# Design review: a minibinder against a putative exported protein from Bacteroides

The target is a putative exported protein from Bacteroides.

Target sequence: MKTITFFKRVLASAALVSVCGFACATNNGKQFIHNDTMEGGKLVCREIYAMNDAASGILNPVKMYKYSYDTDQQKTVKSTYAWNIFKNTWETESRTVISRYETETSVEYSVWNKEKGSFDLSKKIYIHN

Starting binder sequence: NKKLKKLKRELKSRIIQAFMKNLEANPSGDPAYREIAAALGVDASEDSEEVDEAYKQYLFNLIDKLKAELDKVDAALAQ

Backbone model:
Amino acid sequence: MKTITFFKRVLASAALVSVCGFACATNNGKQFIHNDTMEGGKLVCREIYAMNDAASGILNPVKMYKYSYDTDQQKTVKSTYAWNIFKNTWETESRTVISRYETETSVEYSVWNKEKGSFDLSKKIYIHN
Amino acid sequence: NKKLKKLKRELKSRIIQAFMKNLEANPSGDPAYREIAAALGVDASEDSEEVDEAYKQYLFNLIDKLKAELDKVDAALAQ
């Protein structure tokens, strides 16, 4: 439970940039909208869309995050998917894995390598508990 | 040692946030991303592999710096 609560607060603080009232009035840049799926009070999926043209109201898929929480093994996985506009499907992009052990916590970030069909480790650290 | 334990929790949280918030997500909301784009002469609203790679390296460097500070705190707590 405490691991899930901690991860939920970290993810909540990482929410997309919210409204900047004055900047929004003077800037017609991209805006991002998200659709969150909650399960038992925990975020399990966040879909992110871009609105490139406010007049059209068309939403284009950009990113999707999926979250899994394994309290028995004290592991949390954030999986990131990018939208492929040619195939109209989500494709694996990266993942972050937090693993808690008795005396340490590891955090690793890996990027999907399409040529290998596997993840390449990009960054990993250990934190003493 | 209350101050050191509080700092340890804060450093752990910042490291995890850097892994979660900015390594793979929409980076345009981070002021650091916009600063990097500006330094490279790229509009932050445009897709740029060069800016994305520079931003990733910025985050990796931040994680390394935070980990170094955390190691100092751990050493102090181990006395």
């Amino acid at each position: 439970m405490k691991t899930i609560t901690f991860f939920k607060r970290v993810l909540a603080s990482a929410a997309l940039v919210s409204v900047c009232g004055f900047a929004c009035a003077t800037n017609n840049g991209k805006q991002f909208i998200h659709n969150d799926t909650m399960e038992g009070g925990k975020l399990v999926c966040r879909e992110i869309y871009a609105m490139n043209d406010a007049a059209s109201g068309i939403l284009n898929p950009v990113k999707m995050y999926k979250y899994s929480y394994d309290t028995d093994q004290q592991k949390t996985v954030k999986s990131t998917y990018a939208w492929n506009i040619f195939k109209n499907t989500w494709e694996t992009e990266s993942r972050t894995v937090i693993s808690r052990y008795e005396t340490e916590t590891s955090v690793e970030y890996s990027v999907w390598n399409k040529e290998k069909g596997s993840f390449d480790l990009s960054k990993k650290i250990y934190i003493h508990n | 040692n209350k101050k050191l334990k509080k700092l340890k929790r804060e450093l752990k949280s910042r490291i995890i946030q850097a892994f979660m918030k900015n390594l793979e997500a929409n980076p345009s909301g981070d002021p650091a991303y916009r600063e990097i784009a500006a330094a490279l002469g790229v509009d932050a609203s445009e897709d740029s592999e060069e800016v994305d790679e520079a931003y990733k390296q910025y985050l990796f460097n931040l994680i390394d710096k935070l980990k170094a500070e955390l190691d100092k705190v751990d050493a102090a707590l181990a006395q």

All structures and effects on binding described here are computed predictions, not measurements.

## The end of helix 1

The first candidate carries K21N, at a binder lysine that rests against target Ala14. The substitution is predicted to enhance affinity, and this becomes the best design so far. Asn21 has no lasting contact with the target, but the binder shifts, bringing its Met20 against target Tyr67 and its Glu24 against target Tyr65. The gain probably comes from this repositioning.

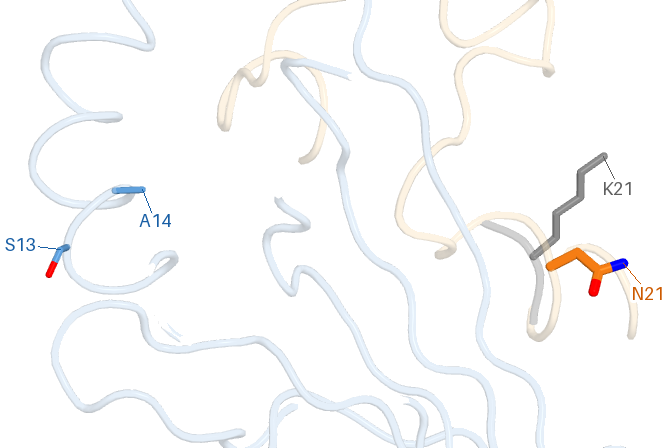
K21N near target Ser13 and Ala14, with the old side chain in gray, the new one in orange and target residues in blue. Throughout, dashed lines are the polar contacts of just the one model drawn; the discussion ignores those that don't recur across predictions.

## The helices along the target's last strand

I63R puts arginine in helix 3, where the binder's isoleucine lies against target Ile125. It would seem that the mutation leaves predicted affinity far lower, and no reliable bound arrangement emerges. A long, charged side chain is probably hard to accommodate against this hydrophobic part of the strand.

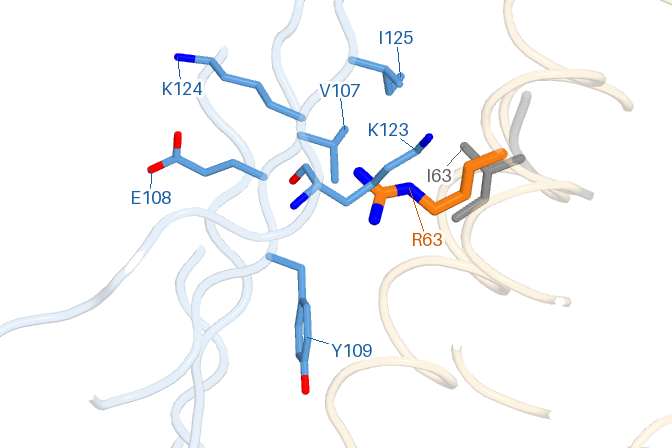
I63R laid onto the earlier design's pose, with target Val107, Tyr109, Lys123 and Ile125.

The next candidate combines F60D and K67E in helix 3. Binder Phe60 touches target Tyr109 and Lys123, while binder Lys67 hydrogen-bonds to the backbone of target Tyr126. Predicted binding trails far behind that of the best design so far, and the binder cannot be placed with confidence. Aspartate lacks the ring's packing surface and glutamate cannot donate lysine's hydrogen bond, so either change could be responsible.

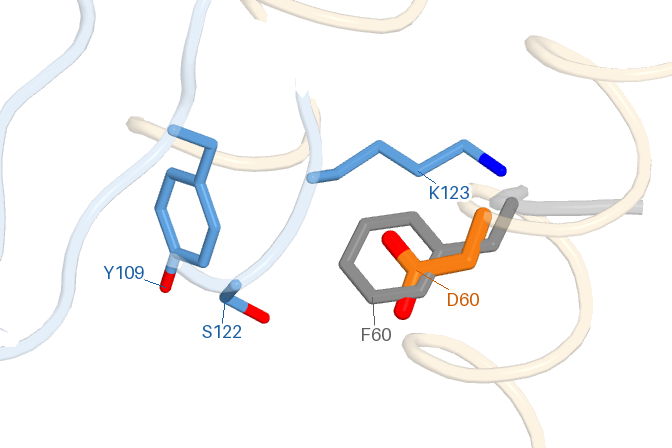
F60D laid onto the earlier design's pose, with target Tyr109, Ser122 and Lys123.

K8S and D64Q alter two polar contacts: binder Lys8 hydrogen-bonds to the backbone of target His128 and Asn129, and binder Asp64 forms a salt bridge with target Lys123. Computed affinity after the pair is sharply reduced, with no dependable pose. Serine is probably too short to reach, and glutamine gives up the charge pairing, but the two effects cannot be separated.

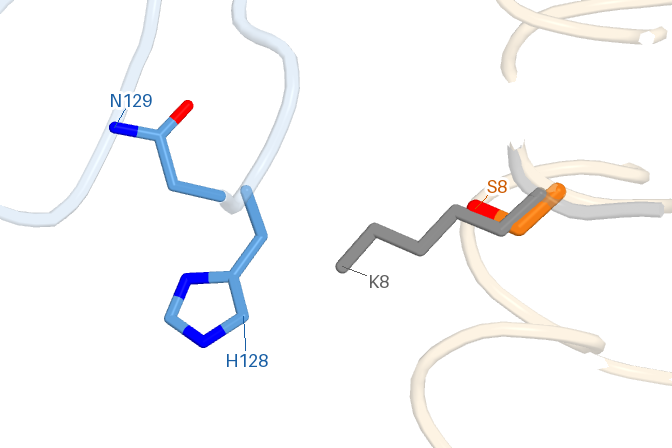
K8S laid onto the earlier design's pose, with target His128 and Asn129.

## The face of the sheet and its margins

E24M changes a glutamate in the binder's loop after helix 1 that leans on target Tyr65. The substitution is predicted to reduce affinity. Met24 only grazes the tyrosine, and binder Met20 loses touch with target Ile98. The more hydrophobic side chain apparently finds no packing to replace what is lost.

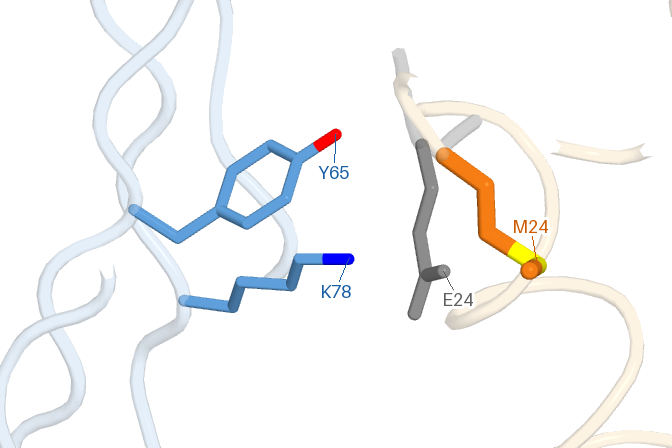
E24M with target Tyr65 and Lys78.

F19N comes with E46D. Binder Phe19 spreads across target Thr96, Val107, Glu108, Tyr109, Lys123 and Ile125, whereas binder Glu46 has no steady partner on the target. The pair appears to leave modelled affinity far lower, and the complex has no trustworthy structure. Losing a ring that spans several strands is the likelier cause, though this candidate does not isolate it.

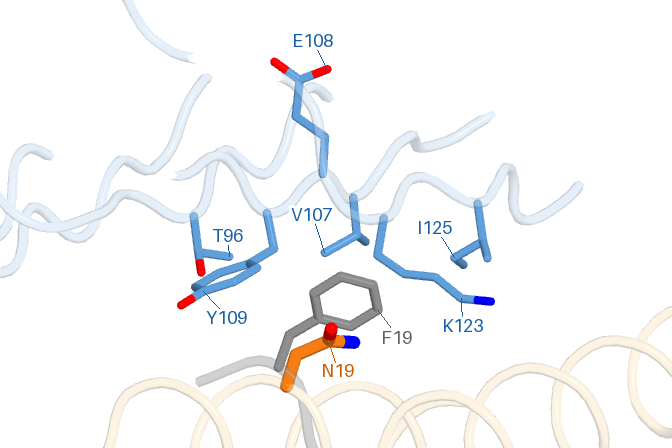
F19N laid onto the earlier design's pose, with target Thr96, Val107, Tyr109 and Ile125.

M20D and D74Y are tried together. Binder Met20 contacts target Tyr67, Lys78, Thr96 and Ile98, with its backbone hydrogen-bonded to that lysine; binder Asp74 just brushes target His128. Predicted binding falls far short of the best design so far. The binder adopts a different pose, in which Asp20 pairs with target Arg100 and Tyr74 still hardly meets the histidine. The new salt bridge presumably cannot make up for the arrangement it replaces.

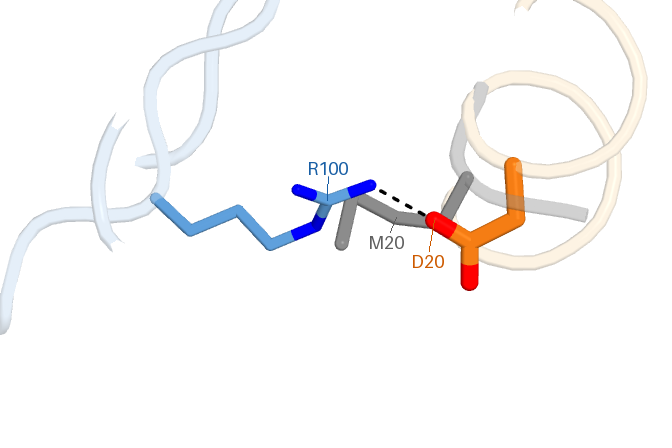
M20D with target Arg100, the old binder laid onto the new pose.

E46D returns alongside D74E, changing the lengths of two binder acids, the first without a regular target contact and the second at the fringe of target His128. Expected affinity after these mutations is greatly reduced. Asp46 skims target Lys30 and Glu74 settles against the histidine. As the pose shifts, binder Lys8 and Lys67 lose their hydrogen bonds to the backbone of target His128 and Tyr126, and binder Phe19 leaves target Thr96. These losses may account for the drop, though it is unclear why such mild changes cause them.

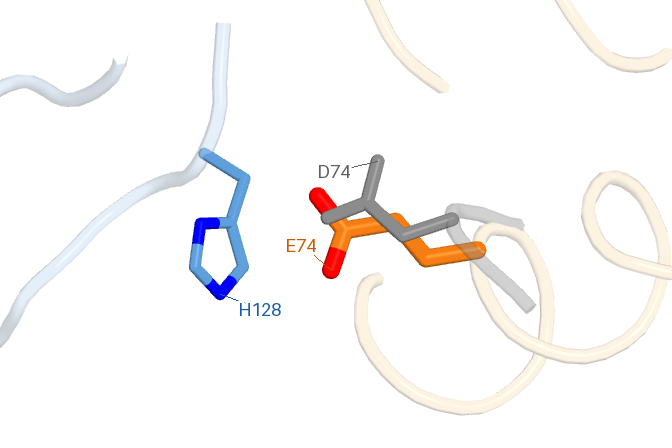
D74E with target His128.

## The loop after helix 1 and its neighbours

N26H and S45N change two binder loop residues: Asn26 touches target Phe32, and Ser45 has no persistent contact. The substitutions are predicted to be about neutral for affinity and are not kept. Neither new side chain engages the target steadily, suggesting that the asparagine's contact contributes little.

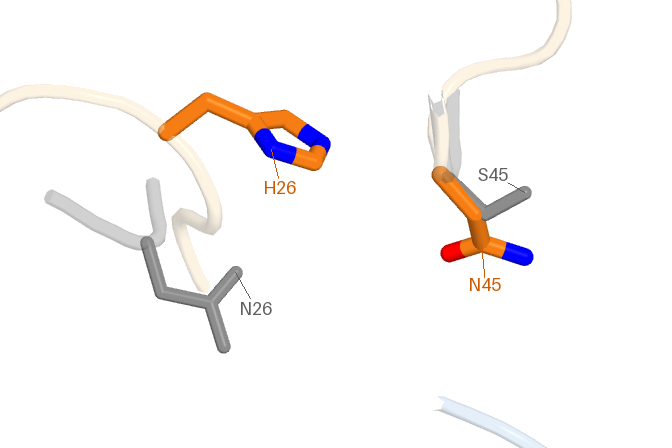
N26H and S45N, the old binder laid onto the new pose, with no target residue close enough to draw.

A25W is paired with K67G. Binder Ala25 sits against target Ile48 and Lys63, with a backbone hydrogen bond to target Tyr65; binder Lys67 bonds to the backbone of target Tyr126. It would seem that predicted affinity stays about where it was, so K21N alone goes forward. In a shifted pose, Trp25 covers target Phe32, Ile48, Val62 and Lys63, while Gly67 scarcely reaches target Ile125. Added aromatic packing may be offsetting lost polar contacts, which include the salt bridge from binder Asp47 to target Lys30.

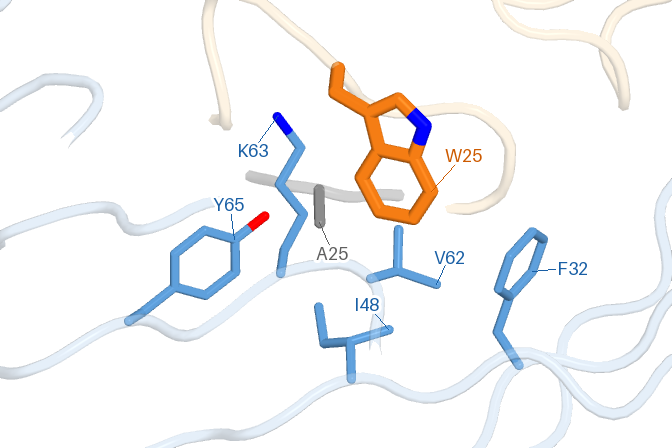
A25W with target Phe32, Ile48, Val62, Lys63 and Tyr65, the old binder laid onto the new pose.

L23D replaces a binder loop leucine whose contact is target Tyr109. Predicted binding surpasses that of the best design so far, and L23D joins K21N. Asp23 stays against the tyrosine, forms a salt bridge with target Lys78 and hydrogen-bonds to target Thr80 and Ser94, while its backbone bonds to target Lys63 and Tyr65. A lysine and two hydroxyls are natural partners for a carboxylate. This network probably outweighs binder Met20's lost contacts with target Tyr67, Thr96 and Ile98.

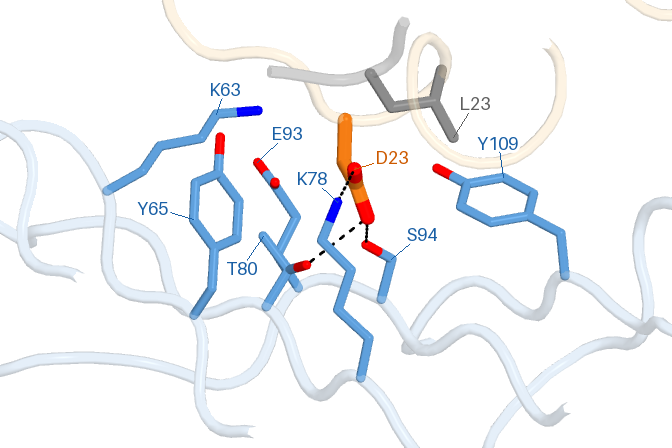
L23D with target Lys63, Tyr65, Lys78, Thr80, Ser94 and Tyr109.

D23F puts a ring in place of the aspartate that links target Lys78, Thr80 and Ser94. Computed affinity after the mutation is reduced. Phe23 touches only target Tyr109, although binder Met20 regains target Tyr67 and Thr96. Like leucine, phenylalanine offers nothing to the polar groups here, which likely explains the decline.

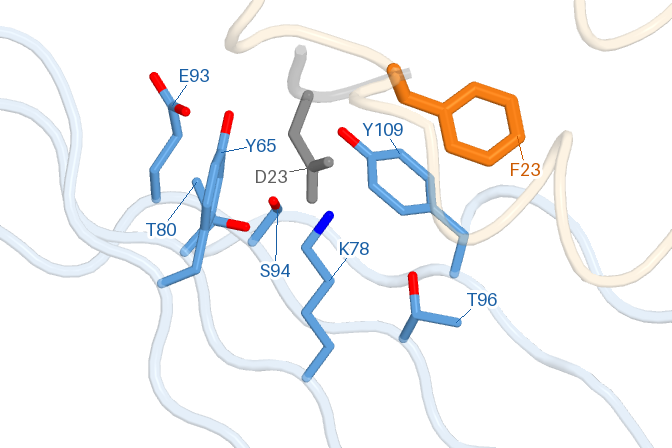
D23F with target Lys78, Thr80, Ser94 and Tyr109.

N22H and N26P lie on either side of binder Asp23, replacing asparagines that touch target Tyr109 and Phe32, respectively. Together they are predicted to reduce affinity. His22 keeps the tyrosine contact, but Pro26 has no stable partner. Binder Asp23 loses its hydrogen bonds to target Lys63 and Ser94, even as binder Glu24 gains a salt bridge to target Lys78. Proline's restricted backbone may distort the loop, though the histidine could also contribute.

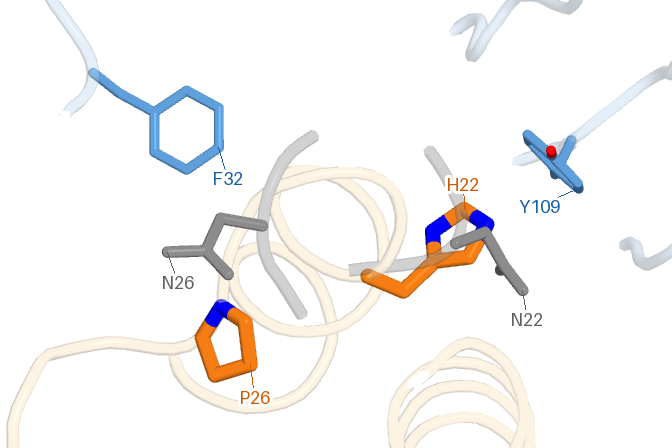
N22H and N26P with target Phe32 and Tyr109.

F19N now appears alone, removing the binder ring that reaches from target Thr96 across Val107 and Tyr109 to Ile125. The mutation appears to leave modelled affinity lower. Asn19 retains only target Val107, and binder Asp23 slips from target Lys78 and Thr80 toward the like-charged target Glu93. The ring thus seems both to cover the sheet and to hold the following loop in position.

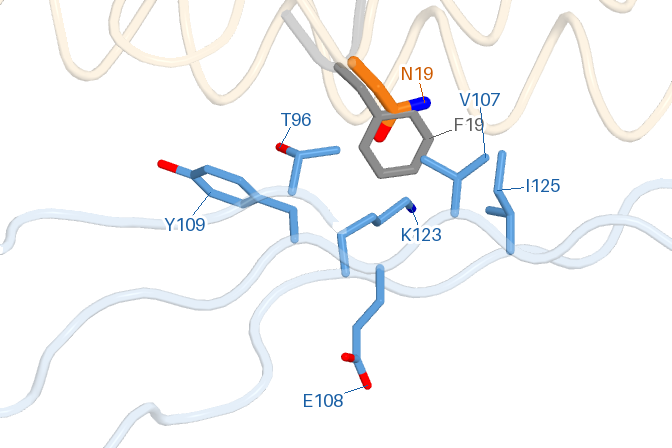
F19N with target Thr96, Val107, Glu108, Tyr109, Lys123 and Ile125.

F19Y adds a hydroxyl to the same ring, on the same patch around target Val107. Predicted binding resembles that of the best design so far, and phenylalanine stays. Tyr19 preserves most of the packing and hydrogen-bonds to the backbone of target Val107. Aromatic bulk appears to be what matters, with the new bond perhaps only repaying the cost of taking a hydroxyl out of water.

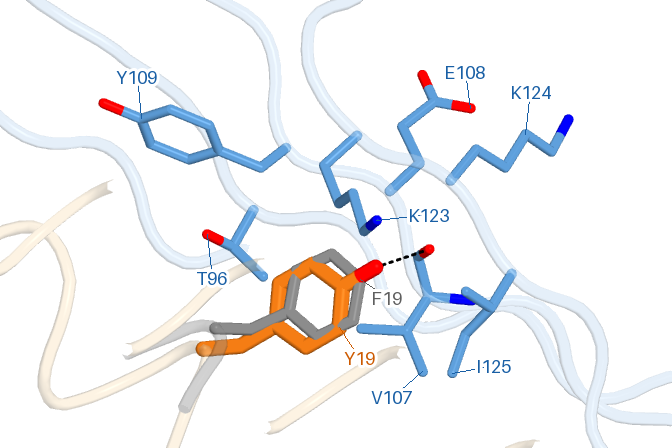
F19Y with target Thr96, Val107, Tyr109, Lys123 and Ile125.

D23L and K56L restore the binder's original leucine in place of the aspartate bonded to target Lys78, Thr80 and Ser94, and replace a helix 3 lysine that grazes target Tyr109. Expected affinity after the pair is reduced. Both leucines lie against that tyrosine, but the polar network is gone. Its loss is the likely cause, in keeping with the other comparisons at binder position 23; the separate effect of K56L is unknown.

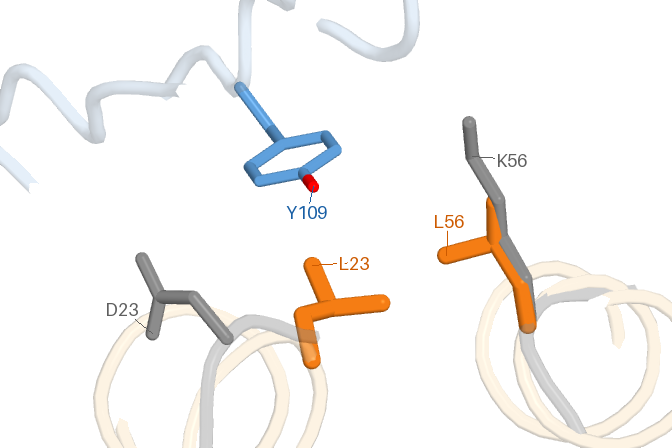
D23L and K56L with target Tyr109, the old binder laid onto the new pose.

N22I and P27V change binder Asn22, which touches target Tyr109, and binder Pro27, which has no consistent contact. The substitutions are predicted to enhance affinity, and both are carried forward. Ile22 remains on the tyrosine, while Val27 nestles against target Phe32 and Ile48 and bonds through its backbone to target Asn27. The backbones of binder Asn26 and Ser28 gain hydrogen bonds to target Asn28, although binder Ala25 leaves target Ile48 and Lys63, and binder Asp23 loses its bond to target Tyr65. Removing proline may free the loop to fit this edge, but neither mutation is tested alone.

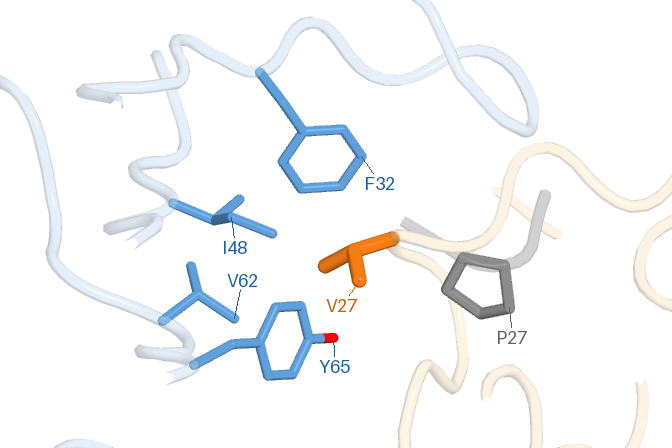
P27V with target Phe32, Ile48, Val62 and Tyr65, the old binder laid onto the new pose.

## Helix 2 and the rim of the interface

M20A comes with R34K. Binder Met20 meets target Lys78 through packing and a backbone hydrogen bond, and binder Arg34 lightly touches target Asn28. It would seem that predicted affinity is left about where it was, and the pair is not adopted. In a shifted pose, Ala20 keeps the backbone bond and meets target Leu16 and Ser18, while binder Asp23 exchanges its bonds to target Lys78 and Thr80 for one to target Tyr109. The gains and losses may roughly cancel.

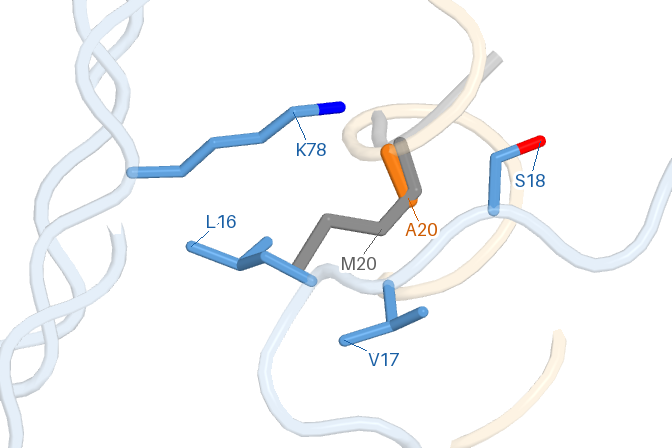
M20A with target Leu16, Val17, Ser18 and Lys78, the old binder laid onto the new pose.

R34K by itself changes only the binder arginine at the edge of target Asn28. Computed binding is similar to that of the best design so far, which keeps its arginine. Lys34 makes the same glancing contact, as seems reasonable for a peripheral swap that preserves charge.

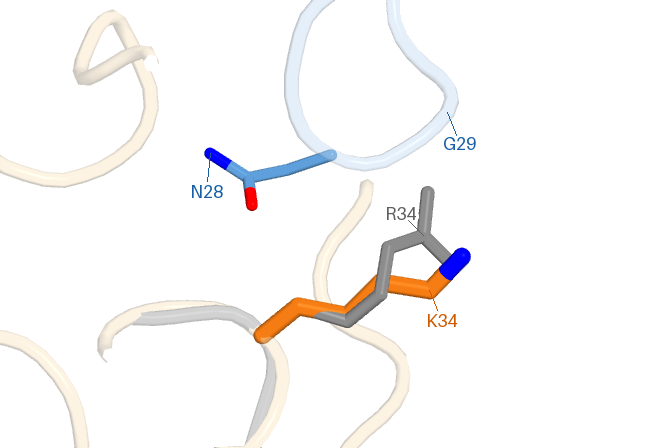
R34K with target Asn28 and Gly29.

## The interface as a whole

The best design overall carries K21N, N22I, L23D and P27V. Its predicted binding is far better than that of the starting design, and its interface is modelled with confidence.

Final binder sequence: NKKLKKLKRELKSRIIQAFMNIDEANVSGDPAYREIAAALGVDASEDSEEVDEAYKQYLFNLIDKLKAELDKVDAALAQ

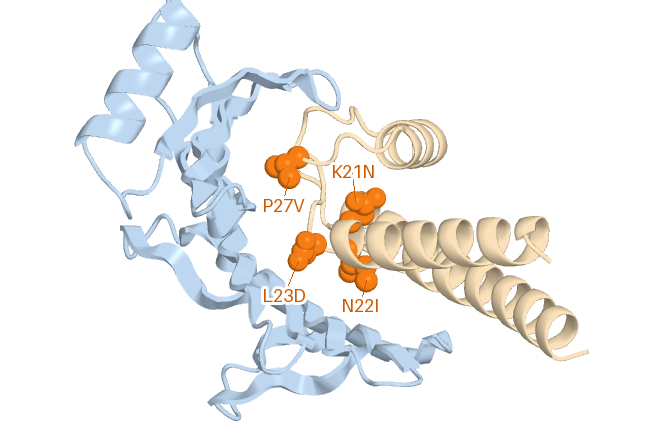
The final complex, with the target in pale blue, the binder in pale orange and side chains that differ from the start as orange spheres.

The predictions favor a hydrophobic centre over target Val107, Tyr109 and Ile125. Binder position 19 does best with an aromatic ring, phenylalanine or tyrosine, and position 63 with a nonpolar side chain such as isoleucine. Binder Ile15, Phe60 and Leu70 extend this surface, though none is tested alone. Around it, binder Lys8 and Lys67 bond to the target's backbone and binder Asp64 pairs with target Lys123. These seem worth keeping, but the evidence comes from paired mutations, and glycine at 67 is tolerated alongside A25W.

In and just before the binder's loop, the predictions favor aspartate at 23, facing target Lys78, Thr80 and Ser94, along with asparagine over lysine at 21 and glutamate over methionine at 24. They also favor binder Ile22 and Val27 as a pair, the first against target Tyr109 and the second on target Phe32 and Ile48. Binder position 34 accepts either arginine or lysine, and position 20 tolerates alanine in the one combination tried.

The changes to avoid in the binder, on these predictions, are a small polar residue at 19, a hydrophobic one at 23 and arginine at 63. Acids at 20, 60 and 67 and proline at 26 are suspect from paired mutations, and even the conservative E46D with D74E fares very poorly. Overall, the modelled target favors nonpolar side chains on its hydrophobic patches and a carboxylate where its lysine and hydroxyls can receive one.